How do you grip a greasy helix that offers few hydrogen bonds, while also satisfying the charged and polar groups around it? That is the problem posed by this site on a DUF4363 domain-containing protein from Eubacteriales.

Here is the target: MKRLWIAALLLAALFGATLCNNLYLRGFTGALNALLEQAEARAETGDWEEARVLTEQALTQWQSRDSYLHILLRHSDTDQIYTGFQEVLEFLTCQEAGEYSAANARLMTQISLLYEAEQFTLKNVL

Our starting point is a 63-residue minibinder with two helices: MLAKLAVTEAKALITAAEKLANGEESDDEVADYLIDVIINQIIILLNAIKDYYEYKKEHHHHQ

Every structure and every verdict on binding here is computed, not measured. Swaps are always in the binder, and each variant faces the baseline, the best design so far.

We begin with leucine in place of Ala6, which touches target Phe15 and Thr18, and tyrosine in place of Ile35, which grazes target Arg3 and Ala7. This variant ranks better and becomes the baseline. Leu6 extends to target Leu19 and Asn22, while Tyr35 rests against target Ala7. Extra buried surface probably helps, though neither swap can claim the credit alone.

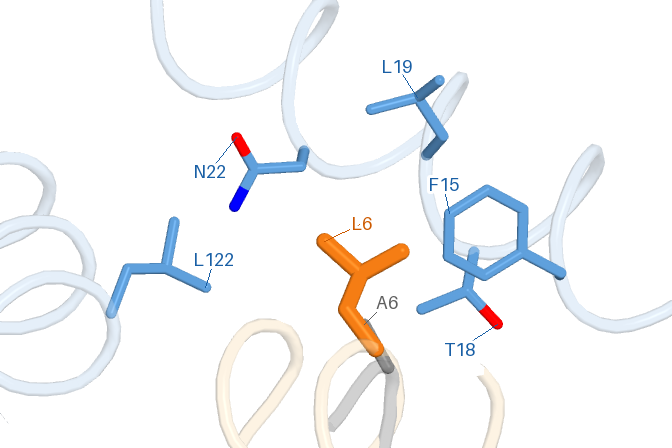
Leucine (orange) in place of Ala6 (gray), with target Phe15, Thr18, Leu19 and Asn22 in blue. Here and below, any dashes link polar atoms that lie close in one sampled model; some don't hold up in repeat predictions, and the text doesn't count them.

Next comes tryptophan in place of Tyr35, beside target Ala7, and glutamine in place of Tyr55, which meets target His70 and His75 and hydrogen-bonds to Asp79. The pair ranks worse. Trp35 adds target Ile6 and Leu10, but Gln55 keeps only His75. Losing the ring at 55 may outweigh the added contacts.

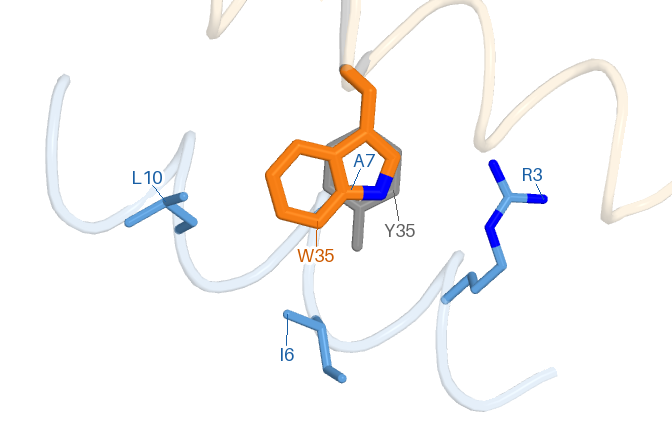
Tryptophan in place of Tyr35, with target Ile6, Ala7 and Leu10.

Now take alanine in place of Leu13, which touches target Leu11, and leucine in place of Tyr35, over target Ala7. The ranking is about the same, so the baseline stays. Ala13 nearly loses its contact while Leu35 keeps its own, suggesting that neither larger side chain is essential.

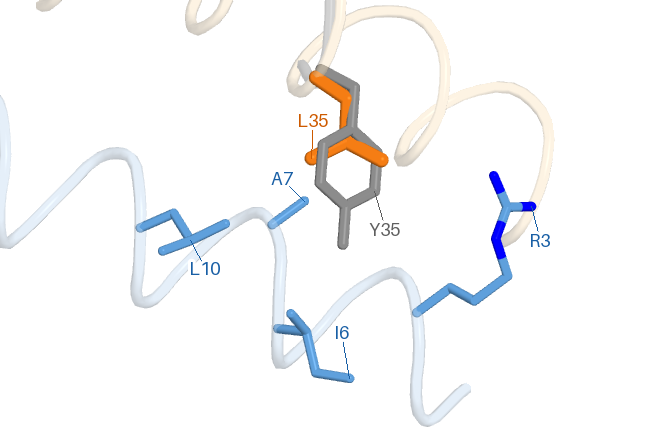
Leucine in place of Tyr35, with target Ala7 and its neighbours.

Suppose we put glycine in place of Leu13, serine in place of Asp28, tryptophan in place of Tyr35 and alanine in place of Asp51. On the target, the old residues respectively touch Leu11, salt-bridge to Arg3, meet Ala7 and graze His75. This variant underperforms in silico. Trp35 again spreads wider, but Gly13 hardly reaches the target and Ser28 reduces the salt bridge to a hydrogen bond. Glycine may also loosen the helix.

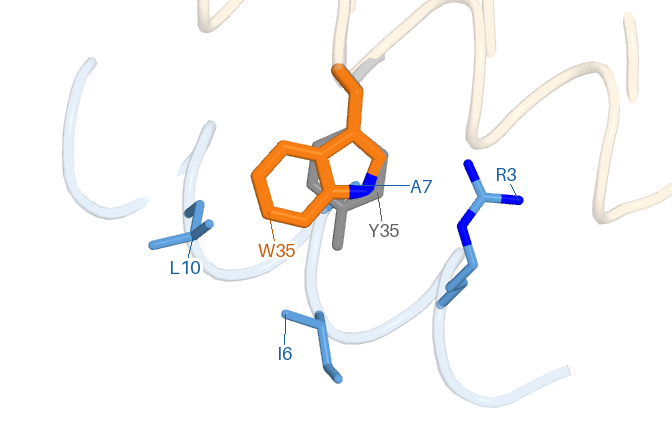
Tryptophan in place of Tyr35, with target Arg3, Ile6, Ala7 and Leu10.

Another variant has lysine in place of Leu5, glutamate in place of both Asp27 and Tyr35, and phenylalanine in place of Tyr55. The outgoing residues lie, in order, by target Thr18, Leu4, Ala7 and the His70, His75 and Asp79 patch. It ranks roughly level. Glu35 salt-bridges to target Arg3, and Phe55 holds both histidines without bonding to Asp79, so the ring may matter more than its hydroxyl.

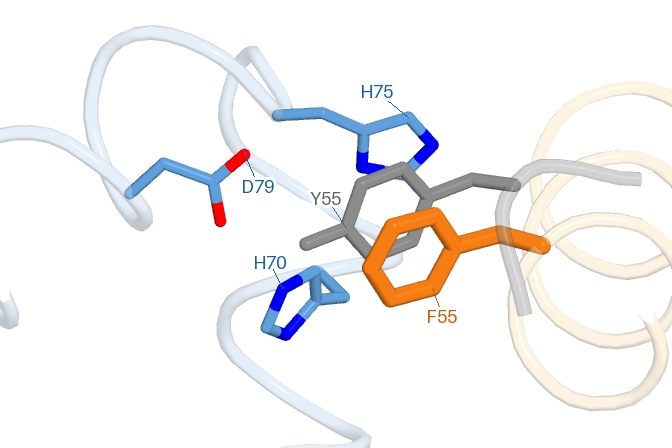
Phenylalanine in place of Tyr55, with target His70, His75 and Asp79.

What about asparagine in place of Lys4, which brushes target Thr121, and phenylalanine in place of Leu20, against target Leu4? Predicted binding is essentially unchanged. Both keep their neighbours, and binder Asp27 gains a hydrogen bond to the backbone of target Met1. Either hydrophobic side chain seems adequate at 20.

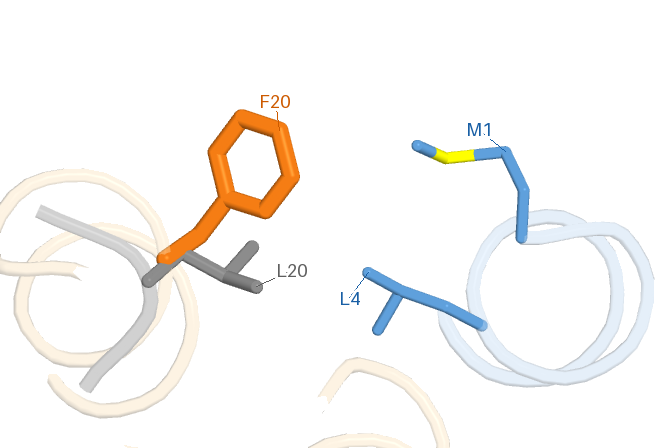
Phenylalanine in place of Leu20, with target Met1 and Leu4.

Consider glutamine in place of Leu6, which spans target Phe15, Thr18, Leu19 and Asn22, with valine in place of Ala31, against target Arg3 and Leu4. This ranks far worse, and no reliable complex emerges. Burying a polar amide could be costly, as could crowding the space around 31.

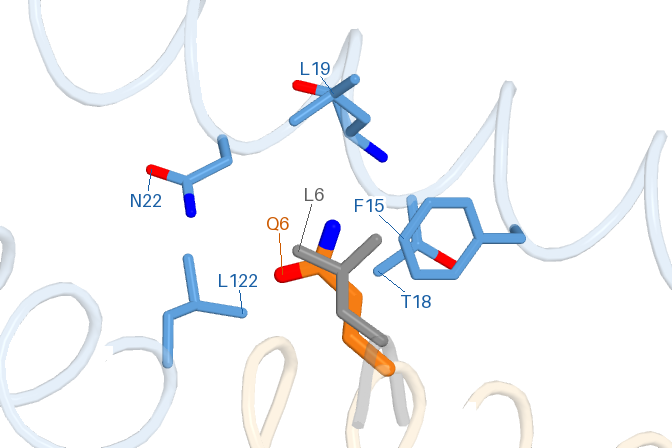
Glutamine in place of Leu6, with target Phe15, Thr18, Leu19 and Asn22.

Then we have tryptophan in place of Glu9 and threonine in place of Asp28. Glu9 lies along target Leu11, Leu14 and Phe15 and hydrogen-bonds to Thr18; Asp28 pairs with target Arg3. The result is a far poorer predicted binder, with no trustworthy contacts to inspect. An oversized ring and a lost charge pair are both plausible causes.

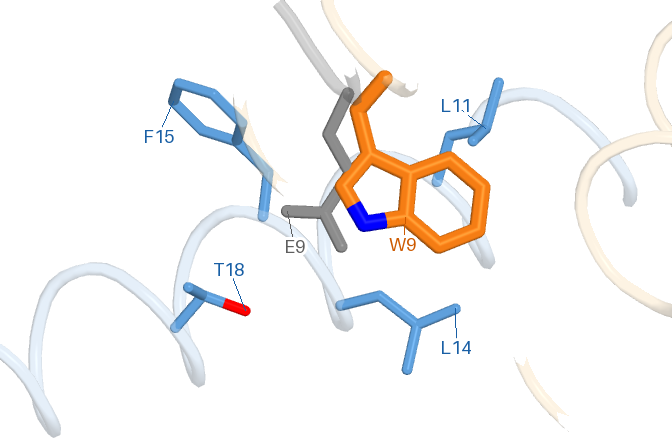
Tryptophan in place of Glu9, with target Leu11, Leu14, Phe15 and Thr18.

Now alanine goes in place of Leu6 and glutamine in place of Glu9, both by target Phe15 and Thr18. With them come glutamate in place of Asp27, by target Leu4, and aspartate in place of Glu54, which has no steady partner. The ranking hardly moves. Ala6 retains only Phe15, but Gln9 and Glu27 add hydrogen bonds to the target backbone at Phe15 and Met1, perhaps compensating.

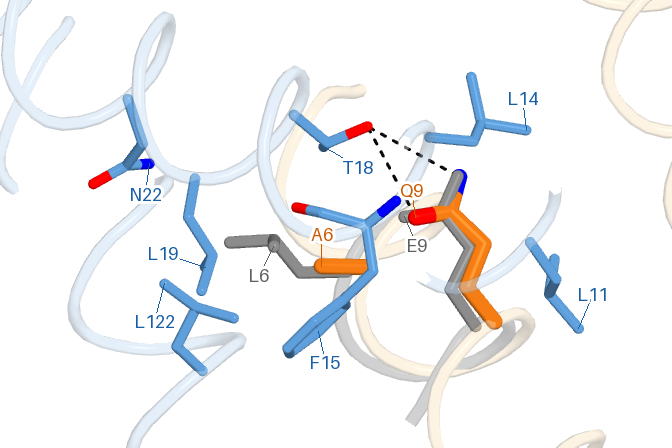
Glutamine in place of Glu9 and alanine in place of Leu6, with target Leu11, Phe15, Thr18 and Leu19.

The next variant carries asparagine in place of Glu9, isoleucine in place of Leu20, methionine in place of Ala31 and asparagine in place of His59. Glu9 faces the target's Phe15 patch, Leu20 and Ala31 share target Leu4, and His59 skims target Asp79. It underperforms badly in silico, leaving the binder's placement uncertain. Enlarging Ala31 is again a suspect, though unproven.

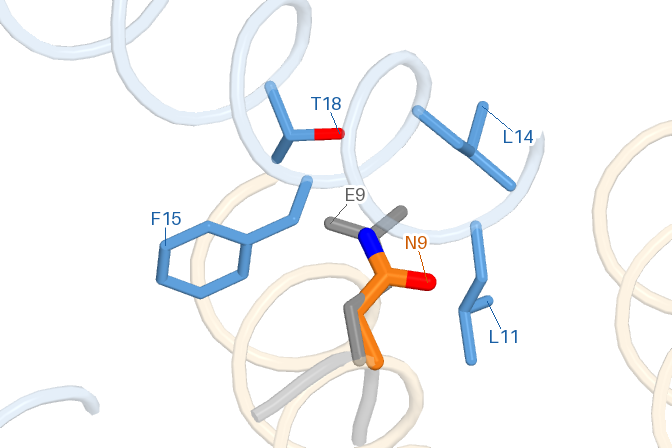
Asparagine in place of Glu9, with target Leu11, Leu14, Phe15 and Thr18.

Try tyrosine in place of Asp51, which grazes target His75, and threonine in place of Tyr55, against target His70, His75 and Asp79. This ranks worse. Tyr51 finds no lasting partner, and Thr55 scarcely reaches His75. A ring one helical turn away apparently cannot stand in.

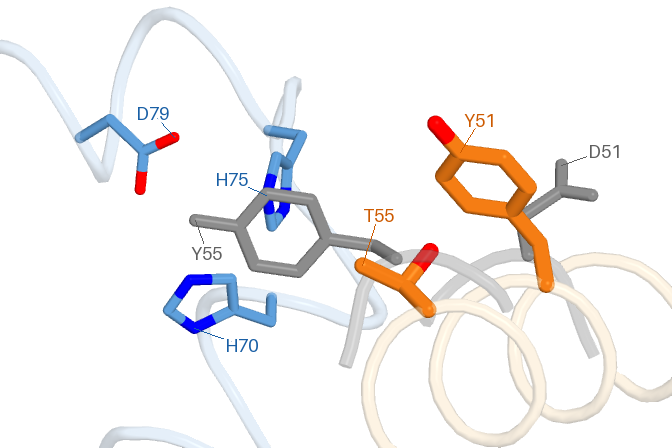
Threonine in place of Tyr55 and tyrosine in place of Asp51, with target His70, His75 and Asp79.

Here we put glutamine in place of Met1, leucine in place of Lys11, and asparagine in place of both Leu13 and Asp27. Their target neighbours are Glu118, Val125 (only just), Leu11 and Leu4, respectively. We get a poorer predicted binder. Gln1 gains a backbone hydrogen bond with target Leu72, while binder Leu2 loses that neighbour and position 11 loses touch. Asn13 still meets target Leu11, possibly a poor match for an amide.

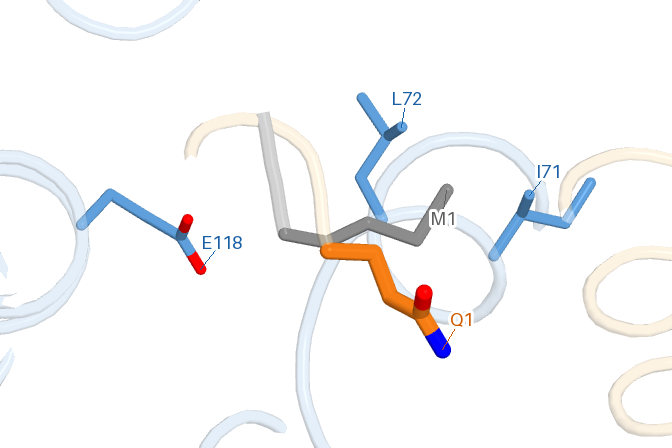
Glutamine in place of Met1, with target Ile71, Leu72 and Glu118.

Now come histidine in place of Leu2, leucine in place of Ala3, arginine in place of Lys4 and leucine in place of Tyr55. Leu2 touches target Asn21, Asn22 and Leu72 and, like Ala3, bonds through its backbone to target Glu118. Lys4 brushes target Thr121, and Tyr55 covers the histidine patch. The variant underperforms in silico. Both backbone bonds vanish, Arg4 has no stable contact, and Leu55 holds only target His75, so either end could be responsible.

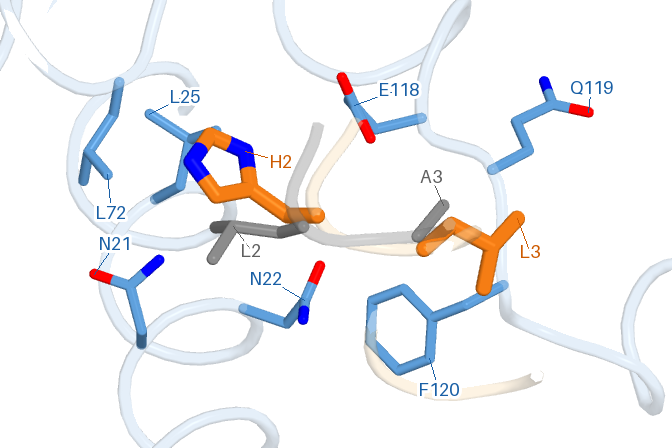
Histidine in place of Leu2 and leucine in place of Ala3, with target Asn21, Asn22, Leu72 and Glu118.

What happens with glutamine in place of Glu9, on the target's Phe15 patch, and valine in place of Tyr35, over target Ala7? The variant about ties with the baseline. Gln9 again bonds to the Phe15 backbone, while Val35 almost lets go. These effects may cancel, or both may be small.

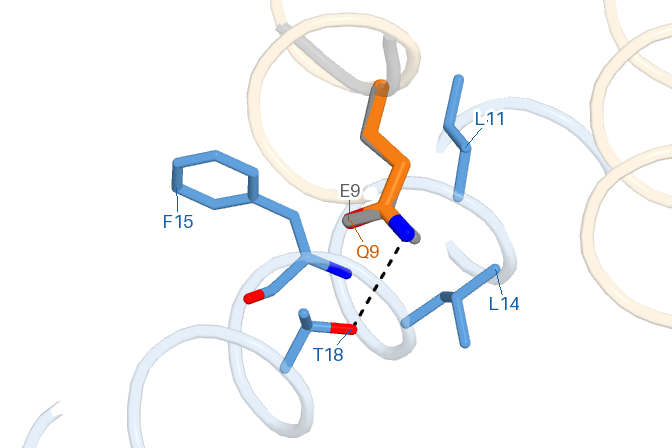
Glutamine in place of Glu9, with target Leu11, Leu14, Phe15 and Thr18.

Take threonine in place of Val7, against target Val125, and glutamine in place of Tyr52, which hydrogen-bonds to target Ser67 and touches His70 and Ile71. This outperforms the baseline in silico, and both swaps carry forward. Thr7 keeps Val125, and Gln52 keeps His70 and Ile71. With nothing added, the contacts do not explain the gain.

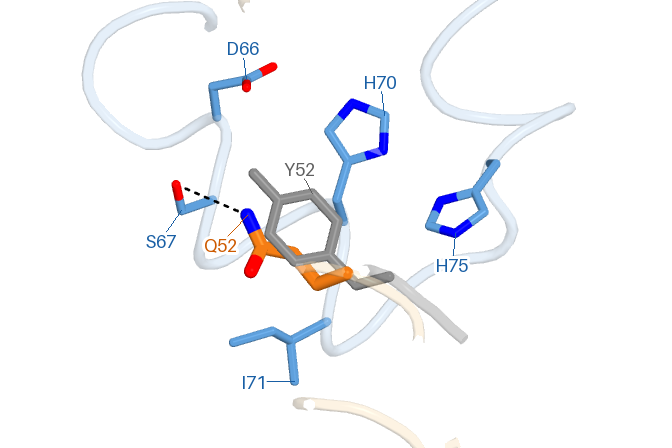
Glutamine in place of Tyr52, with target Ser67, His70 and Ile71.

We then put alanine in place of Glu9, leucine in place of Val30, valine in place of Ile38 and isoleucine in place of Leu45. Glu9 faces the target's Phe15 patch, Val30 meets target Leu4, Ile38 spans target Ala7, Leu10 and Leu11, and Leu45 skims target Leu14. This ranks better, and all four are kept. Ala9 retains target Leu11 and Phe15, Val38 trades target Ala7 for Leu14, and the other two keep their partners. Removing a charge from a greasy surface may repay the lost hydrogen bond to target Thr18.

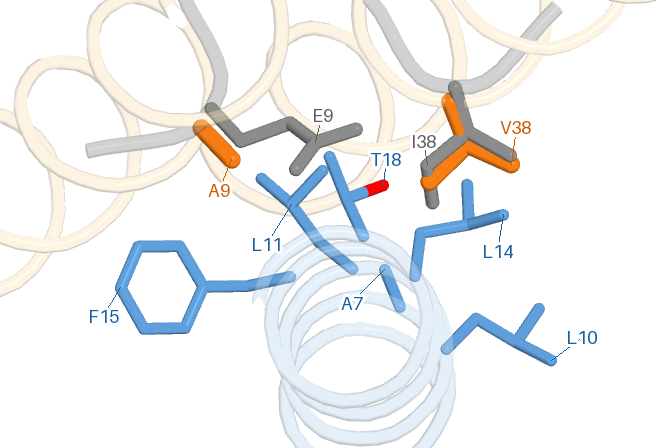
Valine in place of Ile38 and alanine in place of Glu9, with target Leu10, Leu11, Leu14 and Phe15.

That variant is the overall best, carrying Leu6, Thr7, Ala9, Leu30, Tyr35, Val38, Ile45 and Gln52. It ranks far better than the start, with a confidently predicted interface.

Its sequence is: MLAKLLTTAAKALITAAEKLANGEESDDELADYLYDVVINQIIIILNAIKDQYEYKKEHHHHQ

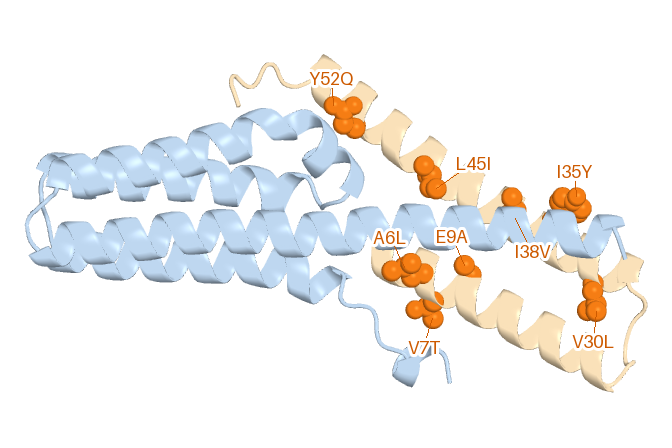
The final complex, with the target pale blue, the binder pale orange and changed side chains as orange spheres.

So what does this target want? The predictions favor a nonpolar face along its first helix, from Leu4 to Leu19, supplied by binder Leu6, Ala9, Leu13, Leu20, Leu30, Ala31, Leu34 and Val38. Around that face, they favor acids at 28 and 32 for target Arg3, Leu2 and Ala3 presenting their backbone to target Glu118, and an aromatic ring at 55 for target His70 and His75. Glutamine serves at 52, and position 35 is permissive, although both tryptophan variants rank worse.

Because the swaps come in groups, the warnings are inferences: avoid enlarging Ala31, removing the acid at 28 or the ring at 55, and placing glutamine at 6, tryptophan or asparagine at 9, or glycine or asparagine at 13.